# Side-chain requirements of a nanobody interface with ferredoxin

The starting design is a nanobody modelled against ferredoxin, a small iron-sulfur electron carrier. It sits with all three CDR loops and part of its framework on the target.

Target sequence: MTYVIAEPCVDVLDKACIEECPVDCIYEGGRMLYIHPDECVDCGACEPVCPVEAIYYEDDVPDEWAAYTKANVDFFDELGSPGGAAKVGKVDRDVEPVSSLPPQGE

Starting nanobody: QVQLVESGGGLVQAGGSLRLSCAASGFTINYNPVAWFRRAPGKEREFVATISMIGDSTFYTDSVKGRFTISRDHAKNTVSLQMNSLRPEDTAVYYCATFLYETYRSYWGQGTRVTVSA

Co-folded model of the target and the binder:
């Protein structure tokens, strides 16, 4: 099981969640942050600190954002499991549905 | 230098208690999440408990809920893990860890061994 970052994070990238993650499994993409599903330890510490309420336990992701569960998996297809976001840094790309999403918050 | 040192491990009978301590030096533990992990013989390291930096909120893996309590002593710059109702399956080396965003690094202690006899 894992936590999932969903659409409210797109074009916001607050990063409070990164500071609370004890295993550094939250990675920065181009427009969104992504939680590595295999590195996540299901602690839940990231969820309450997100100011736009973008983070959900996998089973609690709203139906309208169901695609984001897959997005948090797909982002890591090329990266694999680096074992920590800090040594990777920002990965200036996204995956669907984020890649096709219009600019948010204008 | 940033350093974490665990203490308090030992041999205990099932049903007993131990209190582990994680002492931080080179940084203040007040501004960082701190987690406990354990590694049982022949197994991968698993998450046990974490305490958040904001609000000292606590989170636990299911197998230890109600038995283990993580806490932070801001004045002593330590994090503790109170382990009650110990079981043989709690036998492991216990590690504390933190991630410092300012240095982009995870820091781990050397571990303290806990053995729970039947």
């Amino acid at each position: 099981m894992t936590y999932v970052i969903a659409e409210p994070c797109v074009d916001v990238l607050d990063k409070a969640c990164i500071e609370e993650c004890p295993v550094d499994c939250i990675y920065e993409g181009g427009r969104m942050l992504y939680i590595h599903p295999d590195e996540c330890v299901d602690c839940g510490a990231c969820e309450p600190v997100c100011p736009v309420e973008a983070i959900y336990y996998e089973d609690d992701v709203p139906d309208e954002w169901a695609a984001y569960t897959k997005a948090n998996v797909d982002f890591f297809d090329e990266l694999g499991s680096p074992g920590g976001a800090a040594k990777v840094g920002k990965v200036d790309r996204d995956v669907e549905p984020v890649s096709s999403l219009p600019p948010q918050g204008e | 230098q940033v350093q974490l040192v665990e203490s308090g491990g030992g041999l205990v009978q099932a049903g007993g208690s131990l209190r582990l301590s994680c002492a931080a030096s080179g940084f203040t533990i007040n501004y960082n999440p701190v987690a406990w992990f354990r590694r049982a013989p022949g197994k991968e390291r698993e998450f046990v408990a974490t305490i958040s930096m904001i609000g000292d909120s606590t989170f636990y893996t299911d197998s230890v809920k109600g038995r283990f309590t993580i806490s932070r002593d801001h004045a002593k710059n330590t994090v503790s893990l109170q382990m009650n109702s110990l079981r043989p399956e709690d036998t492991a080396v216990y590690y504390c860890a933190t991630f410092l965003y300012e240095t982009y690094r995870s820091y781990w202690g050397q571990g303290t061994r806990v053995t729970v006899s039947a």

All structures and effects described here are computational predictions, not measurements. Residues are numbered sequentially along each chain, without an antibody scheme.

The binder's Pro33 (CDR1), Met53 and Ile54 (CDR2) and Tyr101 (CDR3) gather around an acidic target helix bearing Glu19 and Glu20. Binder Ala35, Phe37 and Phe99 cover the following target loop, Pro22 to Asp24, while binder Phe47, Thr50 and Phe59 meet the loop from Val41 to Ala45. Phe99 and Tyr104 of CDR3 also rest on target Ala86. Each candidate is compared with the baseline, the best design so far.

(1) Mutating proline 33 to asparagine and phenylalanine 59 to threonine greatly reduces predicted binding. In the baseline, Pro33 lies against target Glu19 and Glu20, and Phe59 covers target Gly44 and Ala45. The candidate cannot be placed reliably, so it is only an inference that polar side chains fill these sites less well than rings.

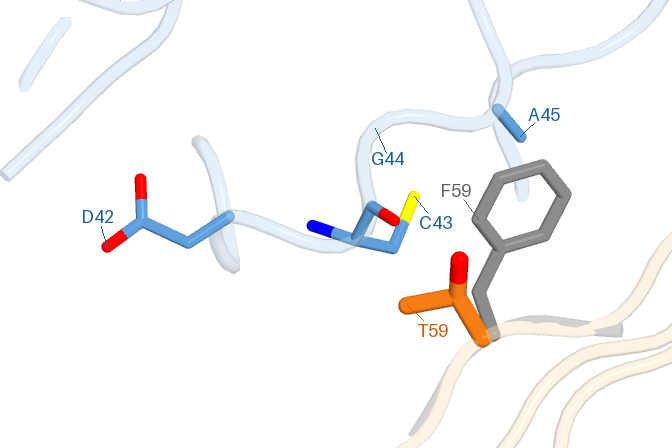
Phenylalanine 59 to threonine, overlaid on the baseline pose, with the old side chain gray, the new one orange and target Asp42 to Ala45 blue. Dashes in these pictures mark polar contacts in a single prediction; the text goes by what most predictions agree on, which may be fewer bonds.

(2) With tyrosine 101 changed to leucine and tyrosine 104 to valine, the candidate ranks lower. These CDR3 rings originally touch target Glu19 and Ala86, respectively. Shorter aliphatic groups may not reach as far, although their placement is uncertain.

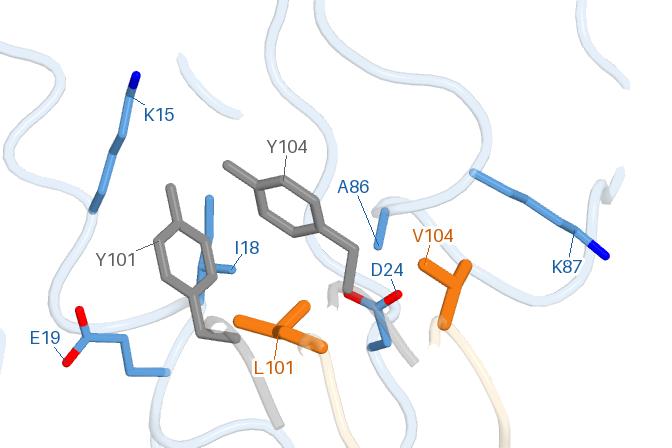
Tyrosine 101 to leucine and tyrosine 104 to valine, with target Ile18, Glu19, Asp24 and Ala86.

(3) Phenylalanine 59 to leucine, paired with phenylalanine 99 to tyrosine, weakens the modelled interaction. No dependable pose emerges. Leucine removes a flat face from target Gly44 and Ala45, and tyrosine adds a hydroxyl where Phe99 meets target Asp24 and Ala86; either could be responsible.

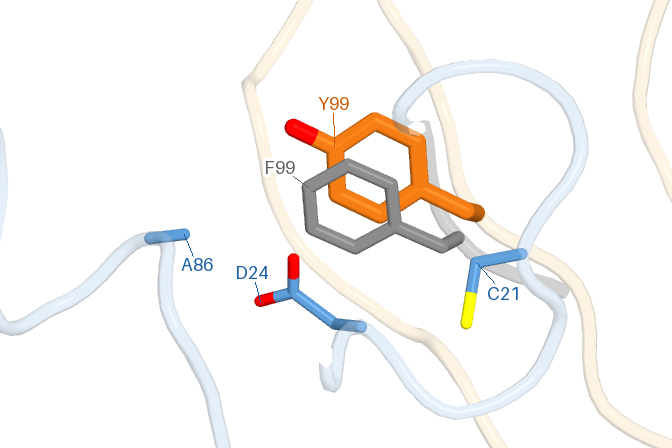
Phenylalanine 99 to tyrosine, overlaid on the baseline pose beside target Cys21, Asp24 and Ala86.

(4) A candidate combining threonine 50 to alanine with phenylalanine 99 to tyrosine is predicted to bind more weakly. Thr50 of CDR2 rests against target Cys43, and alanine may leave a gap there. The new contacts are unresolved, and the hydroxyl at position 99 is equally suspect.

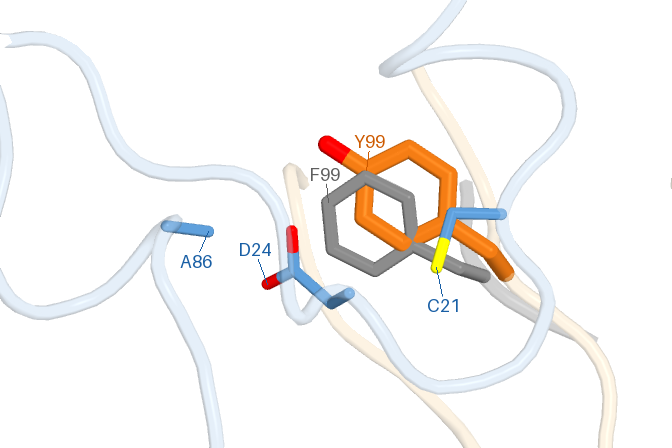
Phenylalanine 99 to tyrosine, with target Cys21, Asp24 and Ala86.

(5) Changing phenylalanine 59 to tyrosine and tyrosine 104 to glutamate reduces predicted binding. The geometry is uncertain, but glutamate replaces the ring on target Ala86 with a negative charge, plausibly unwelcome on an acidic protein. Tyrosine also makes the ring over target Gly44 more polar.

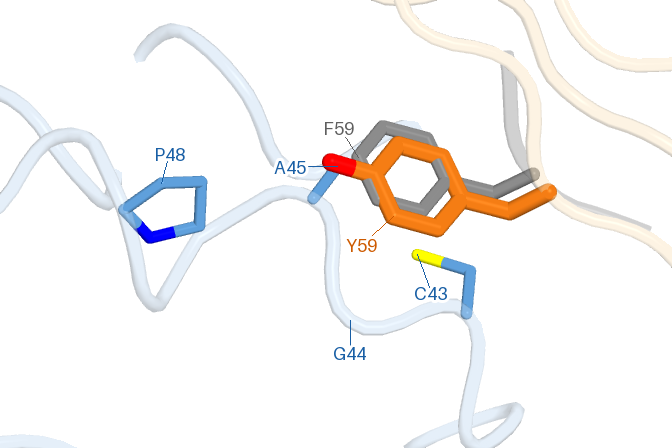
Phenylalanine 59 to tyrosine, with target Cys43, Gly44, Ala45 and Pro48.

(6) Serine 52 to tyrosine together with phenylalanine 99 to asparagine ranks far lower. Ser52 of CDR2 only grazes target Glu20, whereas Phe99 sits against target Asp24 and Ala86. Crowding at the first site and lost packing at the second are both possible, with no reliable structure to decide.

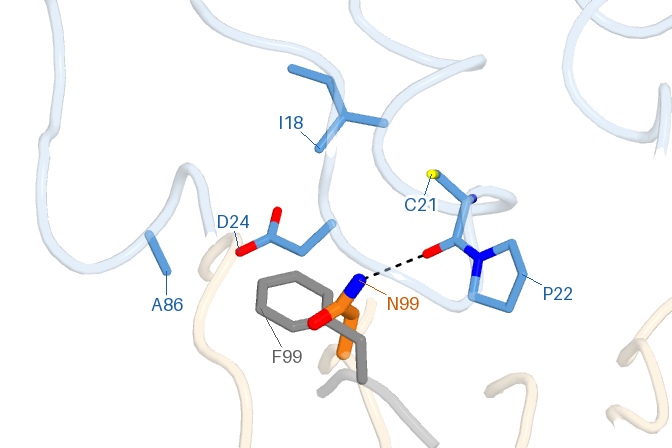
Phenylalanine 99 to asparagine, with target Ile18, Cys21, Pro22, Asp24 and Ala86.

(7) Mutating serine 52 to asparagine and tyrosine 101 to isoleucine makes the modelled interaction much weaker. Branched isoleucine may be a poor substitute for the ring lying along target Glu19, and asparagine needs more room than serine near target Glu20. Neither new side chain can be located with confidence.

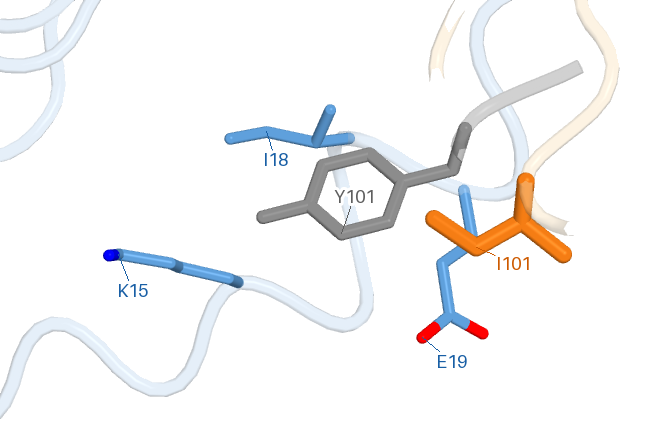
Tyrosine 101 to isoleucine, with target Lys15, Ile18 and Glu19.

(8) Phenylalanine 99 to tyrosine with tyrosine 104 to phenylalanine lowers the ranking. Both original rings contact target Ala86, and the pair effectively moves a hydroxyl from one to the other. The pose becomes uncertain, so contacts do not explain the loss, though Tyr99 is a recurring feature of lower-ranked candidates.

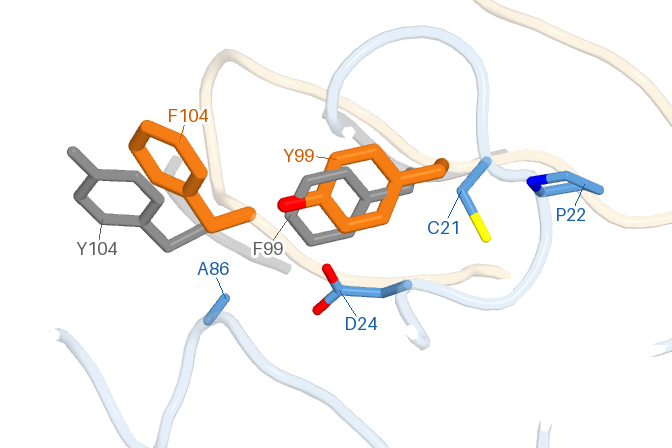
Phenylalanine 99 to tyrosine and tyrosine 104 to phenylalanine, with target Pro22, Asp24 and Ala86.

(9) After mutation of serine 52 to tyrosine and methionine 53 to valine, weaker binding is predicted. Met53 lies against target Glu19 and has a backbone hydrogen bond with target Glu20. A branched residue beside a bulky neighbour might disturb this arrangement, but the candidate's fit is unresolved.

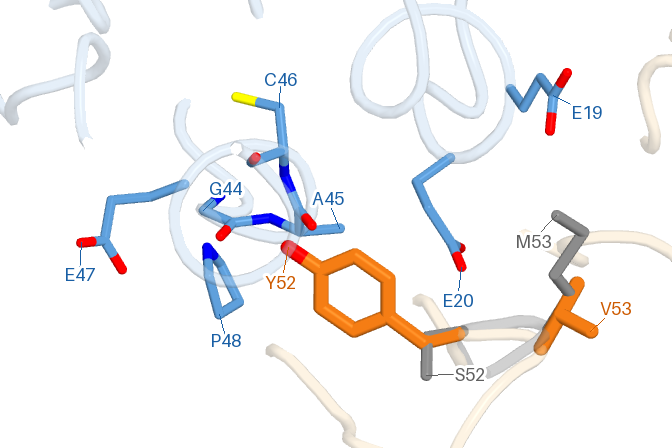
Serine 52 to tyrosine and methionine 53 to valine, overlaid on the baseline pose near target Glu19, Glu20 and Gly44 to Pro48.

(10) Combining phenylalanine 59 to valine with phenylalanine 99 to tyrosine sharply reduces predicted binding. Candidate 3 differs only in having leucine at position 59 and loses less. Although neither has a trustworthy pose, this suggests that the smaller valine covers target Gly44 and Ala45 less well.

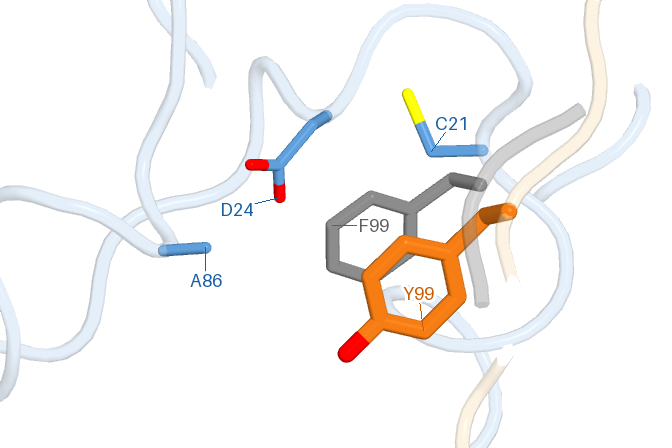
Phenylalanine 99 to tyrosine, superimposed on the baseline pose with target Cys21, Asp24 and Ala86.

(11) The candidate carrying phenylalanine 59 to tyrosine and phenylalanine 99 to histidine ranks lower. Its contacts are uncertain, but both mutations keep a ring while adding polarity. Aromatic shape alone may therefore be insufficient against target Gly44 and Ala45, or against target Asp24 and Ala86.

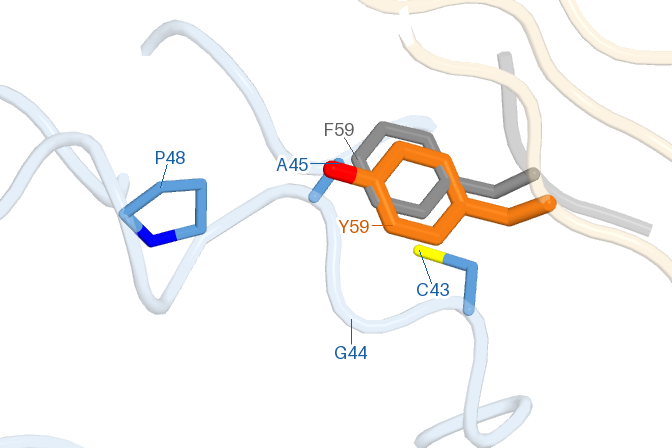
Phenylalanine 59 to tyrosine, beside target Cys43 to Ala45 and Pro48.

(12) With alanine 35 mutated to serine and phenylalanine 99 to histidine, the modelled interaction gets weaker. Ala35 of CDR1 makes a nonpolar contact with target Pro22, and Phe99 meets the same loop. Polar replacements may be costly to bury here, though no clear pose confirms this. The starting design remains the baseline.

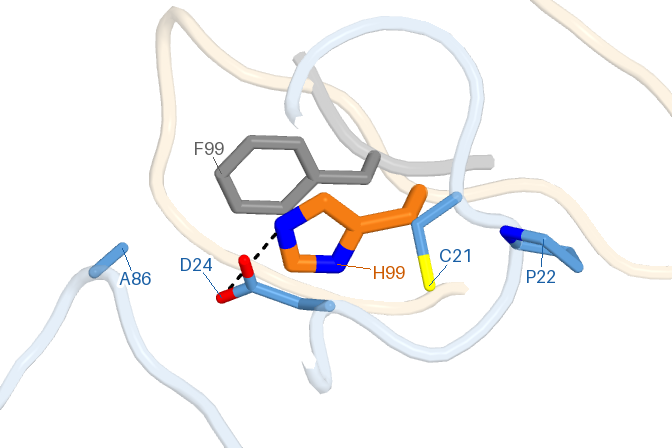
Phenylalanine 99 to histidine, with target Cys21, Pro22, Asp24 and Ala86.

(13) Mutating methionine 53 to arginine and leucine 100 to aspartate greatly improves predicted binding. Arg53 keeps methionine's contact with target Glu19 and the backbone hydrogen bond with target Glu20, while adding packing against Glu20 and a salt bridge to Glu19. Position 100 in CDR3 has no consistent target contact before or after, so charge pairing is the likelier cause, although neither mutation is tested alone. Elsewhere, binder Ile54 loses its backbone hydrogen bond with Glu20, and binder Tyr101 gains hydrogen bonds to the backbone of target Ile18 and Cys21, plus contact with target Asp24. This candidate becomes the baseline.

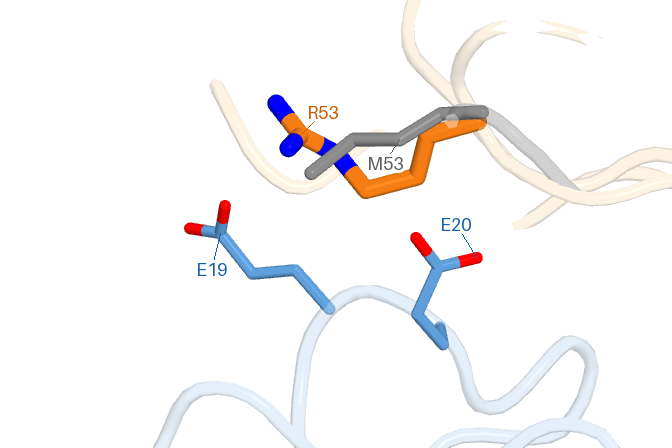
Methionine 53 to arginine, with target Glu19 and Glu20.

(14) A candidate adding serine 57 to arginine and tyrosine 104 to phenylalanine is predicted to bind more tightly. Ser57 of CDR2 makes no lasting contact, whereas the longer arginine reaches target Pro48, and its charge may suit the acidic target. Phe104 stays against target Ala86, so that contact needs no hydroxyl. The contributions cannot be separated, and both mutations pass into the baseline.

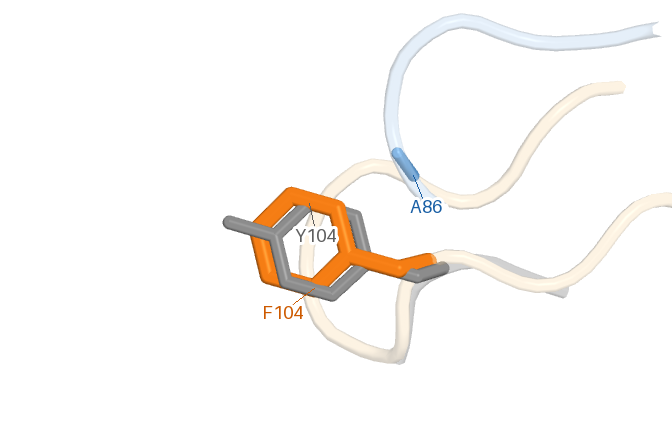
Tyrosine 104 to phenylalanine, with target Ala86.

(15) Threonine 50 to lysine with tyrosine 101 to histidine ranks far lower. Lysine puts a long, charged chain where threonine fits against target Cys43, and histidine is probably too short to reproduce tyrosine's hydrogen bonds to target Ile18 and Cys21. Without a reliable pose, both explanations are tentative.

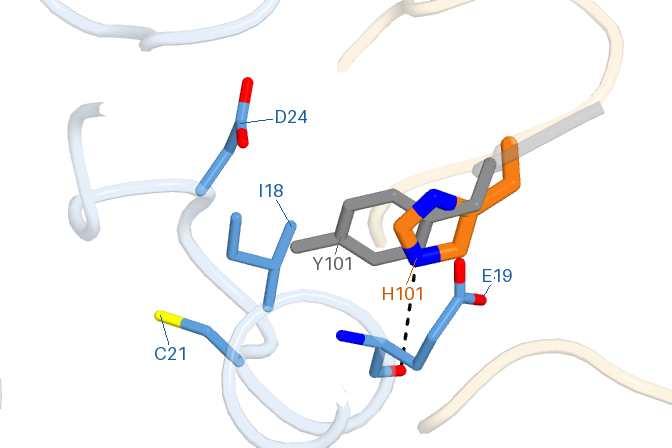
Tyrosine 101 to histidine, with target Ile18, Glu19, Cys21 and Asp24.

(16) Threonine 50 to alanine and phenylalanine 99 to tyrosine, now applied to the current baseline, greatly weaken the modelled interaction. As in candidate 4, packing at target Cys43, Asp24 and Ala86 is at stake, and the new arrangement is unresolved. The mutations retained since then do not make this pair tolerable.

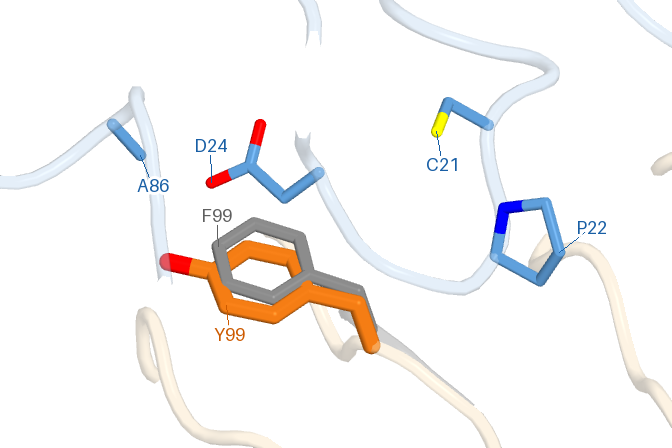
Phenylalanine 99 to tyrosine, with target Cys21, Pro22, Asp24 and Ala86.

(17) Changing arginine 57 to histidine and phenylalanine 99 to isoleucine reduces predicted binding. His57 only brushes target Pro48, where arginine rests against it. Ile99 keeps target Asp24 and picks up Pro22 and Val23 but gives up Ala86, and framework Phe37 loses contact with target Val41. Reach toward Pro48 or Ala86 may matter more than the added loop contacts.

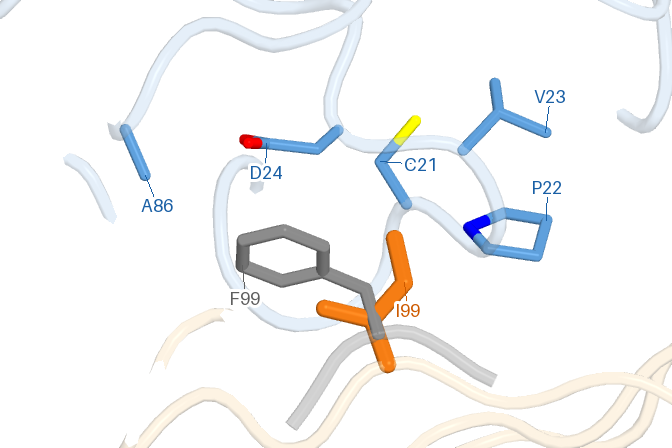
Phenylalanine 99 to isoleucine, with target Cys21 to Asp24 and Ala86.

(18) With serine 52 mutated to arginine and tyrosine 101 to leucine, the candidate is predicted to bind much more weakly. Its placement is uncertain, but leucine has no hydroxyl to offer the backbone of target Ile18 and Cys21. Any attraction between Arg52 and target Glu20 fails to compensate, and the arginine may itself crowd the site.

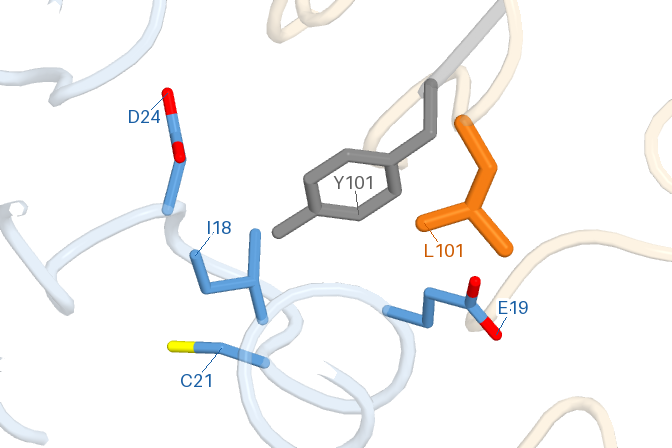
Tyrosine 101 to leucine, with target Ile18, Glu19, Cys21 and Asp24.

The best design overall is candidate 14, which carries methionine 53 to arginine, serine 57 to arginine, leucine 100 to aspartate and tyrosine 104 to phenylalanine. It ranks far above the start, and its interface is predicted with moderate confidence.

Final nanobody: QVQLVESGGGLVQAGGSLRLSCAASGFTINYNPVAWFRRAPGKEREFVATISRIGDRTFYTDSVKGRFTISRDHAKNTVSLQMNSLRPEDTAVYYCATFDYETFRSYWGQGTRVTVSA

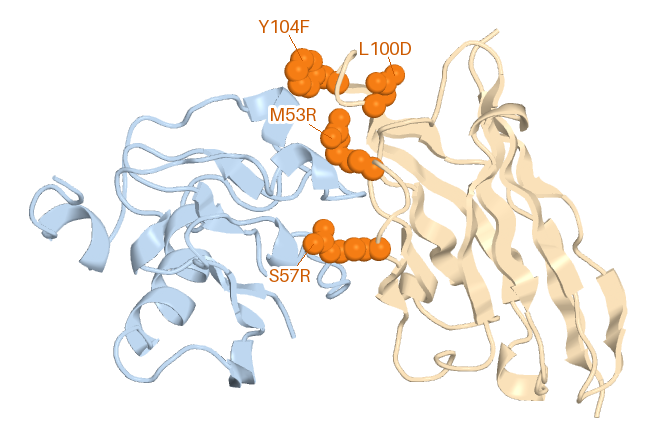
The final complex, with ferredoxin pale blue, the nanobody pale orange and side chains that differ from the start as orange spheres.

Against this target, the predictions favor a largely nonpolar binding surface supplemented by well-placed positive charge. On the binder, they favor arginine at 53 to pair with target Glu19, arginine at 57 to reach target Pro48, and tyrosine at 101 to hydrogen bond with the target backbone. Phenylalanine suits position 59 over target Gly44 and Ala45, position 99 against target Asp24 and Ala86, and position 104 beside that same alanine. The binder's compact Pro33, Ala35 and Thr50 and its framework Phe37 and Phe47 complete the surface.

The predictions disfavor smaller or more polar replacements at binder positions 59 and 99, loss of Tyr101, enlargement of Ser52, and alanine or lysine at 50. Because the mutations come in pairs, these preferences are inferences, best supported where a pattern recurs with different partners.